Student: What is the starting design, and how does it sit on its target?

Tutor: It is an 88-residue minibinder against a YgiT-type zinc finger protein from a Planctomycetota bacterium. All structures and binding effects here are computed, and none has been tested experimentally.

Target: MPEELHSFSEEGPFKNCTICEKDLEHLGLYEVQKVYRDKEVIFETAICQACGEDLSKEMSRESLEAMKGFMLCNFKPTEEPDHCHFCGFPRALFENFTIIGACRELSLLLPMIIMCEKCSEDLQGQLSRKTRDVQGDFIRDHFPGVPADLDLSPAVGTLF

Starting design: NNIFEEFREEIIEEIKEVLVELAEELKEKGEDEEERDEILNEVIREILNESFYENLSDKMNSPFEIIEALAEIQEIYQELREFAKELQ

Structure prediction before any mutation:
């Protein structure tokens, strides 16, 4: 597991699902997301597949289709995680961005995905209000230290 | 064993055929090695994005499956990039 995908608060690999608190080593697939603002981590999750699927059931079908279209049509695979994978601009240009890792058994399955704030805003703008409300409720319920007006950082558009 | 396994082999072979023909065309036109590599890279990306969206999007029923698809695209891209470099 790359150090960049380590938990900032745990100072090491993520160990437990953010939602169910079960041991990630034994849960199979999970997704790590770390949201940066001013190059500092403000929000991080490790969500196992089962919990992610449960949350996705609250997502509108319209939002799922928008997410598919945005992510599949714009994804720009790279040899190194040094560009936003959706707009292609160099990572060094961004102070506000999200890194995403698809993981299994404490190992990364693919190079880290980078999504800059602009791309996250574009995706979030295509999601239904119902889906954005679900995302906002999740953040308030699990991360009470995150300000409610942090929709200034819509990097959570890939959440779930 | 996943929704992409059958598709993987088919798309890799299809893209390799396109890359071979394109690489020869670019050499005949006198494009330098760096420009040829950049063009091949963009073609790989375009075909992969279009193929996954058009052929597999209806089999993705959660954001997690979308992330798995991106993982598969990244793996195929790496294999095809290595192949494209061998054509230089």
């Amino acid at each position: 597991m790359p150090e960049e995908l380590h938990s900032f608060s745990e100072e090491g690999p993520f160990k437990n699902c953010t939602i169910c608190e079960k041991d990630l080593e034994h849960l199979g697939l999970y997704e790590v997301q770390k949201v940066y603002r001013d190059k500092e981590v403000i929000f991080e999750t490790a969500i196992c597949q089962a919990c992610g699927e449960d949350l996705s059931k609250e997502m509108s079908r319209e939002s799922l289709e928008a997410m598919k279209g945005f992510m599949l049509c714009n994804f720009k695979p790279t040899e190194e995680p040094d560009h936003c994978h959706f707009c292609g601009f160099p990572r060094a240009l961004f102070e506000n961005f999200t890194i995403i890792g698809a993981c299994r058994e404490l190992s990364l399955l693919l190079p880290m995905i980078i999504m800059c704030e602009k791309c996250s805003e574009d995706l979030q703008g295509q999601l239904s209000r119902k889906t954005r409300d679900v995302q906002g409720d999740f953040i308030r319920d699990h991360f009470p230290g995150v300000p409610a007006d942090l929709d200034l950082s819509p990097a959570v558009g890939t959440l779930f | 064993n996943n929704i992409f396994e059958e598709f993987r082999e088919e798309i890799i072979e299809e893209i390799k055929e396109v890359l071979v023909e394109l690489a020869e065309e670019l050499k005949e036109k006198g494009e330098d090695e760096e420009e040829r590599d950049e063009i091949l890279n963009e073609v790989i990306r375009e075909i992969l994005n279009e193929s996954f969206y058009e052929n597999l999007s209806d089999k993705m029923n959660s954001p997690f499956e979308i992330i798995e698809a991106l993982a598969e695209i990244q793996e195929i891209y790496q294999e095809l990039r290595e192949f494209a470099k061998e054509l230089q």

On the binder's second helix, R45 and N49 hydrogen-bond to the target backbone, while Y53 rests on target G69, L72 and C73. Binder S57 and M60, leading into the third helix, bond through their backbones to target K68. That helix lays F64, I66, I67 and L70 on a largely hydrophobic surface, then meets the target loop around P77 with I73, Q74 and Y77. Each step makes substitutions in the template, the best binder so far.

Student: Which direction does predicted binding move with N49->F + Y77->E?

Tutor: Sharply downward. Binder N49 bonds to the backbone of target C73 and F75, whereas phenylalanine can only lean on L72, F75 and P77. At binder position 77, glutamate keeps target P77 but loses T78. Either substitution could be responsible.

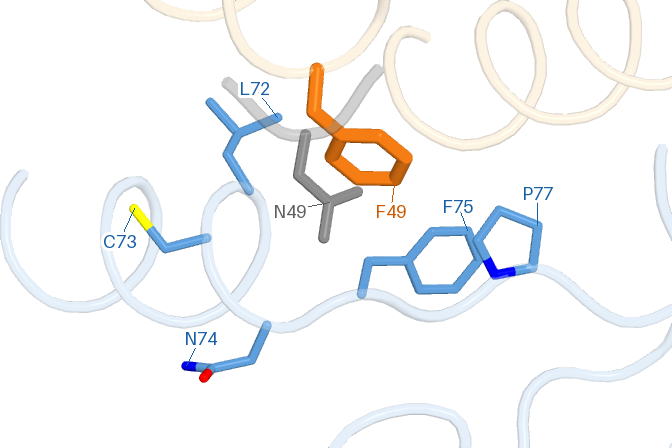
N49->F beside target L72, C73, F75 and P77, with the old side chain gray, the new one orange and target residues blue. These views use one predicted model apiece and draw its polar contacts as dashes; only those that persist from model to model count as bonds in the text.

Student: How does L70->I + Y77->R alter recognition of the target?

Tutor: Predicted recognition worsens greatly. Binder L70 reaches target M71, L72, F75, F86 and I113, but isoleucine, which branches nearer the backbone, keeps only M71 and F75. The arginine also loses target T78, so the poorer hydrophobic fit may be just part of the cost.

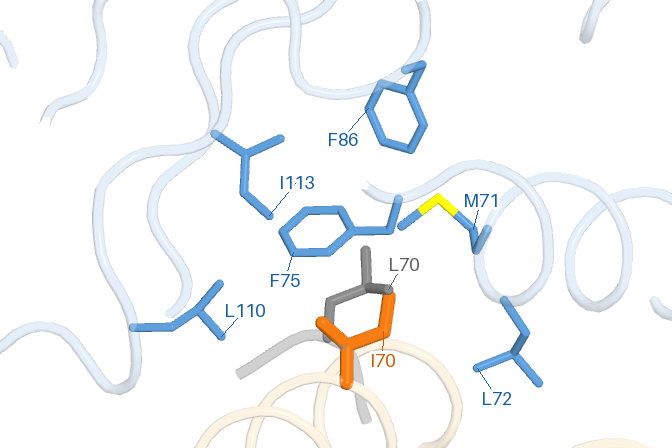
L70->I among target M71, L72, F75, F86 and I113.

Student: Does P63->D + K85->F outperform the template?

Tutor: No, predicted performance is on par. The aspartate gives up target M59 and M67 and sits near the like-charged E31, but its backbone bonds to target S56. The phenylalanine loses the salt bridge to target E79. Neither original residue looks essential, though opposing effects could be cancelling.

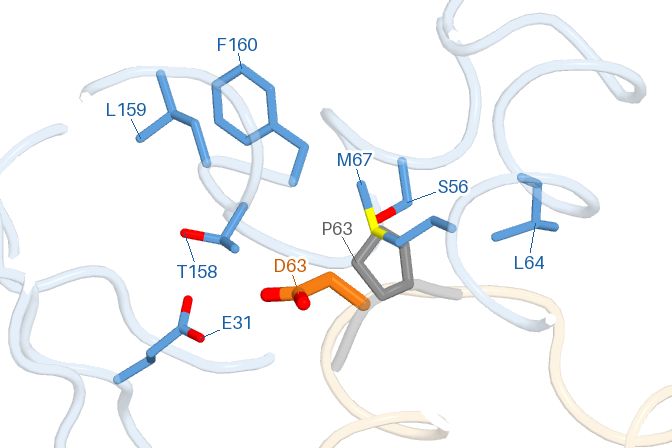
P63->D with target E31, S56, M67 and F160.

Student: Which way does binding go with R45->F?

Tutor: Downward, in the prediction. The ring lies against target K76 and P77 but cannot reproduce arginine's hydrogen bond to the P77 backbone. Binder N49 also loses its bond to target C73. This site seems to favor a hydrogen-bond donor over packing alone.

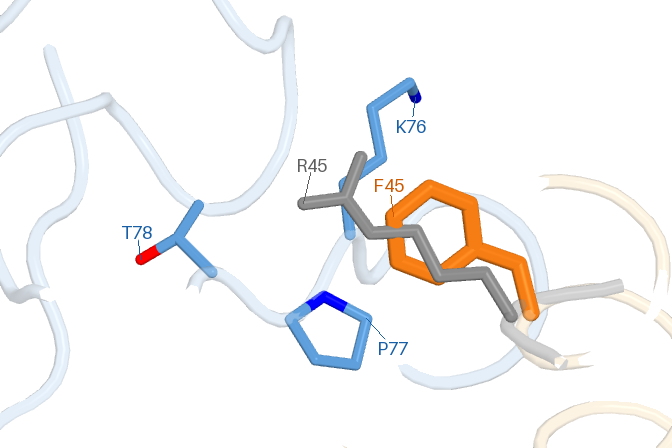
R45->F next to target K76, P77 and T78.

Student: What does N49->D do to recognition?

Tutor: It is expected to worsen. Aspartate is shaped like asparagine but lacks the amide NH2 that can donate to backbone carbonyls. The bonds to target C73 and F75 vanish, leaving only a glancing contact with L72, which probably explains the decline.

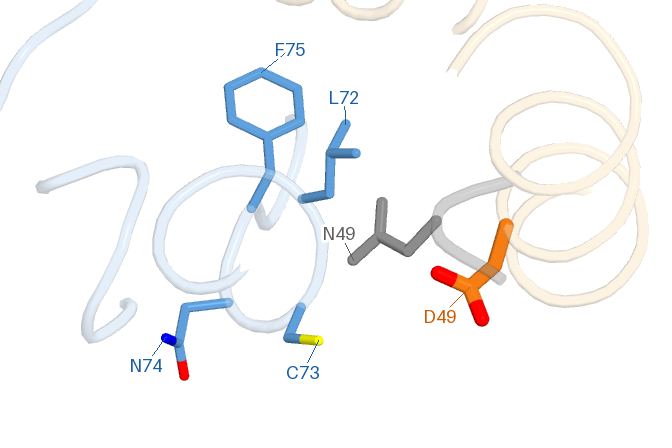
N49->D facing target L72, C73, N74 and F75.

Student: Is it correct that F64->K outperforms the template?

Tutor: No, it is predicted to underperform. Binder F64 spreads over target L29, Y30, E31 and Q49, while lysine retains only L29. The binder shifts, and its P63 and I66 come off target M67. The broad ring may help hold this end of the helix in place.

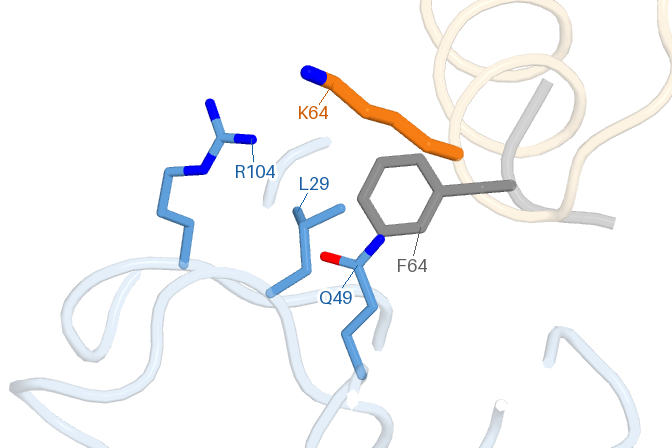
F64->K near target L29, Q49 and R104, with the old binder laid onto the new pose.

Student: Where does Y53->V + I66->L take binding?

Tutor: Downward, by the estimate. The smaller valine keeps target L72 and C73 but no longer covers G69, and the leucine keeps target K68 and M71 but misses M67. The pose moves too. Staying hydrophobic is apparently not enough, though I cannot say which substitution matters more.

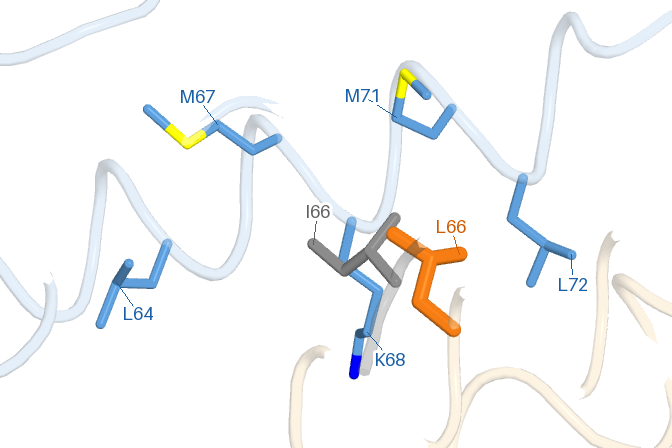
I66->L against target M67, K68 and M71.

Student: How does Y77->H affect recognition?

Tutor: Predicted recognition is essentially unchanged. Histidine still rests on target P77, though it loses T78, so that contact looks dispensable. Flat aromatic rings often stack well on proline, and histidine may preserve that arrangement.

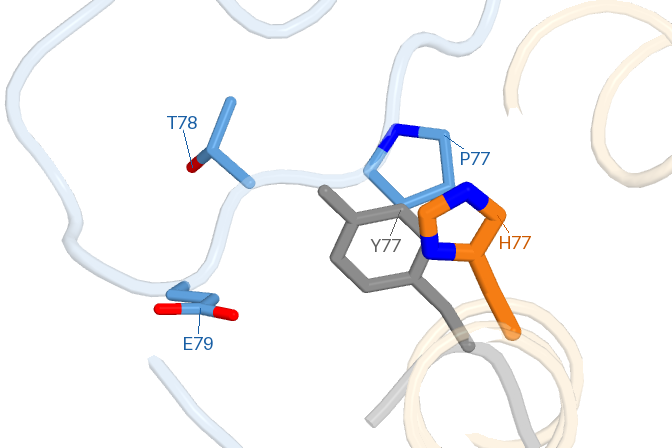
Y77->H beside target P77, T78 and E79.

Student: Does S62->E + I73->T beat the template?

Tutor: No, it is predicted to fall far short. Binder S62, in the loop, only grazes target S56 and L64, and glutamate there brings a negative charge close to target E53. Threonine keeps isoleucine's contacts with target F75 and P77 but offers less nonpolar surface. Repulsion, weaker packing or both could be at work.

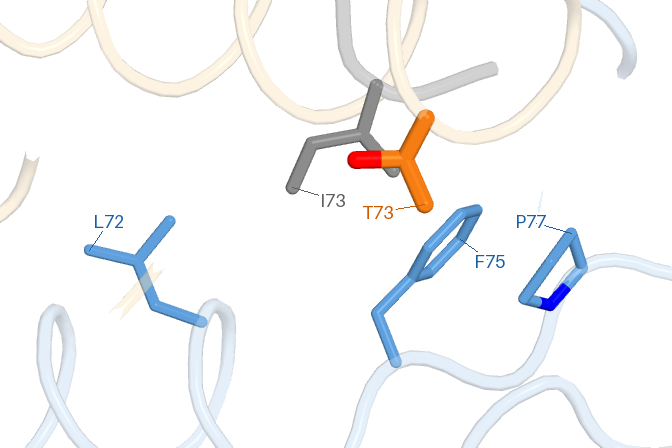
I73->T with target L72, F75 and P77.

Student: Which direction does binding move with F64->D + Y77->I?

Tutor: Steeply downward, as modelled. Aspartate trades the ring's broad packing for a salt bridge to target R104, and the binder shifts. Isoleucine touches target P77 but not T78. The new charge pair does not appear to make up for removing both aromatic rings.

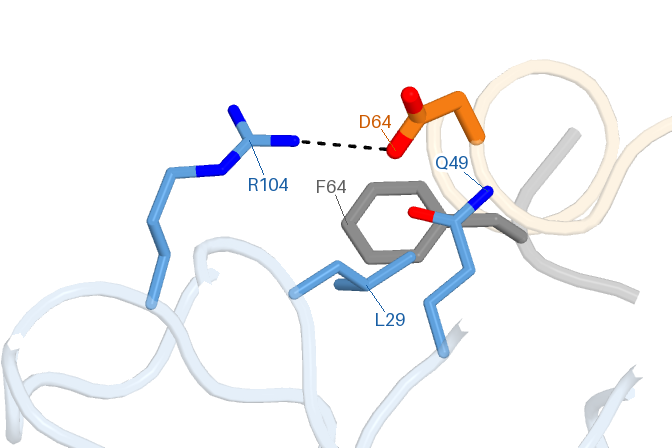
F64->D near target L29, Q49 and R104, with the old binder laid onto the new pose.

Student: How does recognition respond to Y77->L?

Tutor: It worsens greatly in the prediction. Leucine keeps target P77 and loses T78, just as histidine does, so the contacts don't explain the gap between them. My inference is that a flat ring suits this proline better than a branched aliphatic side chain.

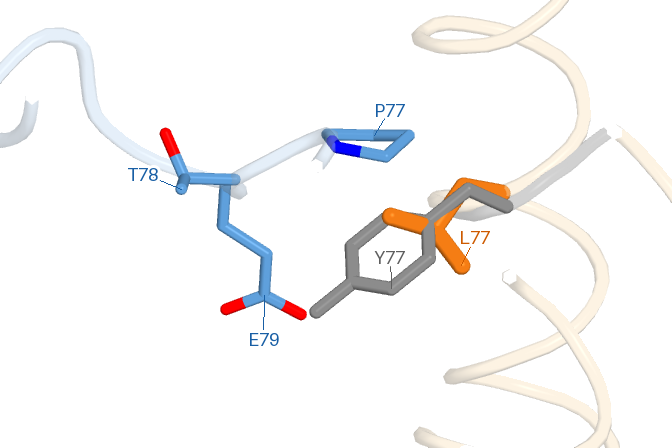
Y77->L beside target P77, T78 and E79.

Student: Would you say A69->Q + Y77->D outperforms the template?

Tutor: No, its predicted binding is far poorer. Binder A69 only brushes target L72 and Y77 covers target P77 and T78, but the variant has no reliable placement, so its contacts cannot be read. Losing the ring is a plausible cause, though the larger glutamine may contribute.

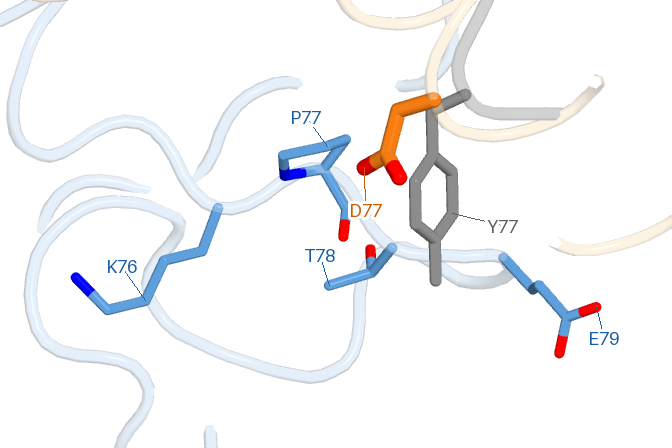
Y77->D near target K76, P77, T78 and E79, with the variant laid onto the earlier design's pose.

Student: Which way does F64->D + E68->Q move binding?

Tutor: Downward, according to the prediction. This time the aspartate merely skims target L29 and R104. Binder E68 has only faint contact with target L29 and Q49, and glutamine has none that persists. The pose shifts again, as with lysine at binder position 64, which points toward the missing phenylalanine without isolating it.

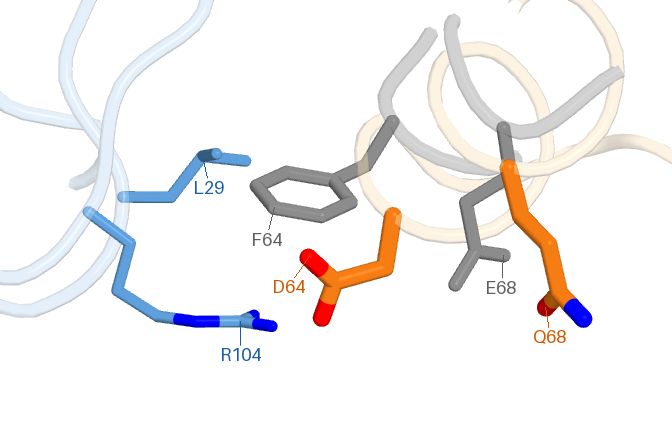
F64->D + E68->Q near target L29 and R104, with the old binder laid onto the new pose.

Student: How does Q74->H alter recognition?

Tutor: It stays about the same, as computed. Histidine keeps the hydrogen bond to the target T78 backbone and the contact with P111, while exchanging P77 for L110. Either side chain can supply that bond, which may be why they are interchangeable.

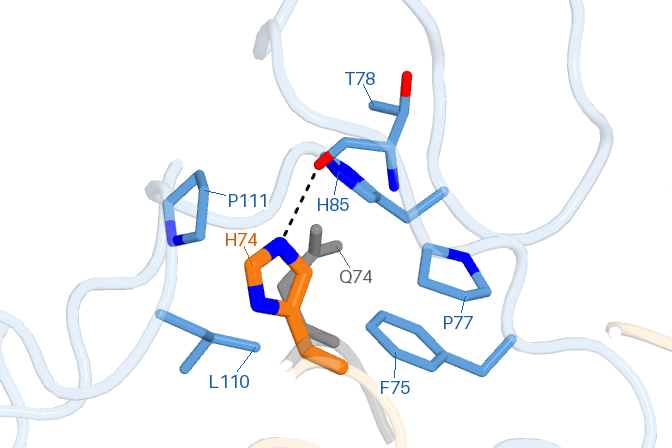
Q74->H among target P77, T78, L110 and P111.

Student: Does I67->L outperform the template?

Tutor: Yes, it is predicted to, and it becomes the new template. Isoleucine touches target I100, whereas leucine lies against E31 and A102 on the target's strands. Nearby, binder F64 gains target C48 and G52, and binder E68 settles on target L29, although binder L70 loses target I113. Leucine's shape may seat the helix better, and it also favors helix formation.

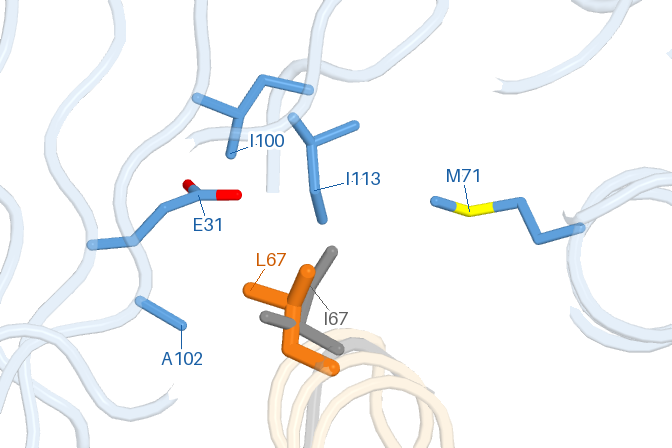
I67->L with target E31, I100 and A102.

Student: On that template, where does Y77->R take binding?

Tutor: Downward, in the model. Arginine keeps target P77 but loses T78, and binder N49 lets go of target C73. The substitution is unfavorable even without L70->I, which fits a preference for an aromatic ring here.

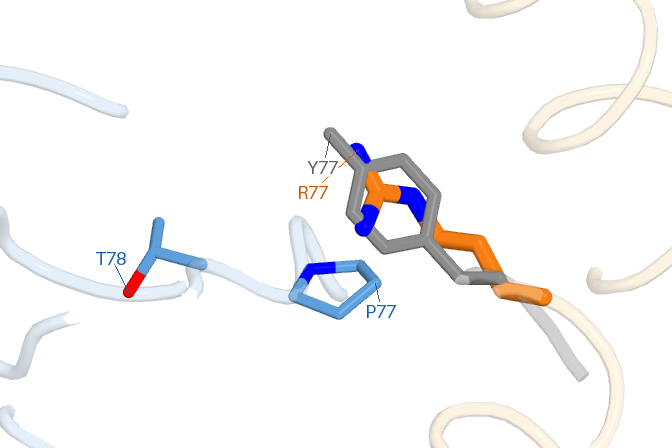
Y77->R beside target P77 and T78.

Student: What happens to recognition with M60->L + I73->M?

Tutor: Predicted recognition improves, and both substitutions join the template. The leucine preserves the backbone bond to target K68 and the packing on L72. The new methionine keeps target P77 but loses F75, and binder N49 loses its bond to target C73. These contacts don't account for the gain, and neither substitution can be credited alone.

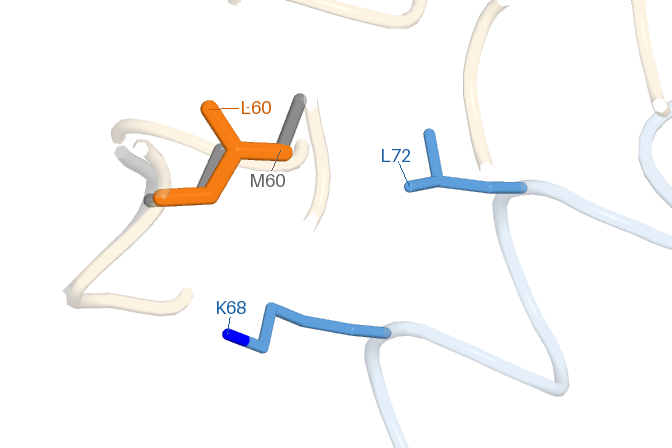
M60->L next to target K68 and L72.

Student: Is it correct that P63->G outperforms this template?

Tutor: No, the two are predicted to be on par, so proline stays. Glycine gives up packing on target S56, M67 and F160 but forms a backbone-to-backbone hydrogen bond with F160. Unlike proline it has a backbone NH to offer, and the new bond may offset the lost packing.

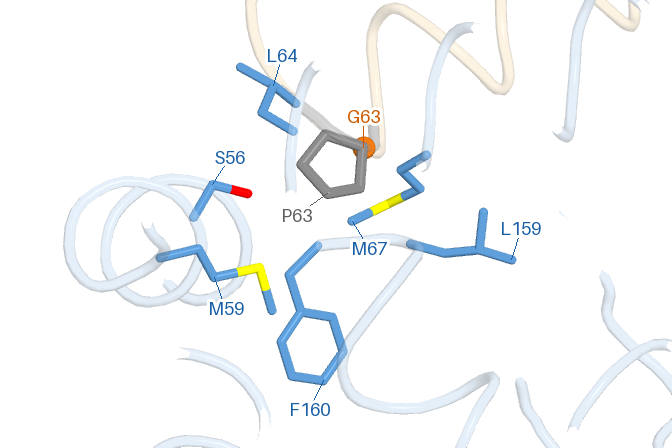
P63->G with target S56, M67 and F160.

Student: Which design comes out best overall?

Tutor: The one carrying M60->L + I67->L + I73->M. It is predicted to bind better than the starting design, with a confidently modelled interface.

Final design: NNIFEEFREEIIEEIKEVLVELAEELKEKGEDEEERDEILNEVIREILNESFYENLSDKLNSPFEILEALAEMQEIYQELREFAKELQ

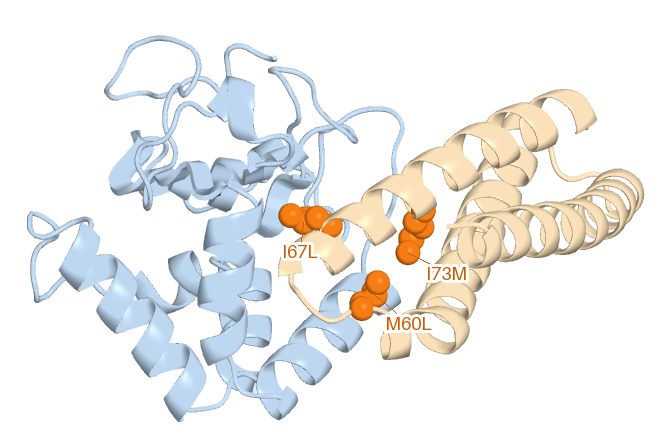
The whole final complex, with the target pale blue, the binder pale orange and the side chains that differ from the start as orange spheres.

Student: So what does this target want from a binder?

Tutor: The predictions favor a hydrophobic helix face with an aromatic ring toward each end: binder F64 over target L29 to E31 and Q49, and tyrosine or histidine at binder position 77 on target P77. Between them, leucine is preferred to isoleucine at binder position 67. Binder Y53, I66 and L70 look worth keeping, and L60 with M73 is favored, though the evidence for these comes from paired substitutions.

They also favor side chains that hydrogen-bond to the target backbone: R45 and N49, plus glutamine or histidine at binder position 74. Binder positions 63 and 85 appear more tolerant. What they disfavor is a charged residue at binder position 64, a non-aromatic one at 77, the loss of the donor at 45 or 49 and, more tentatively, an acid at 62 facing target E53.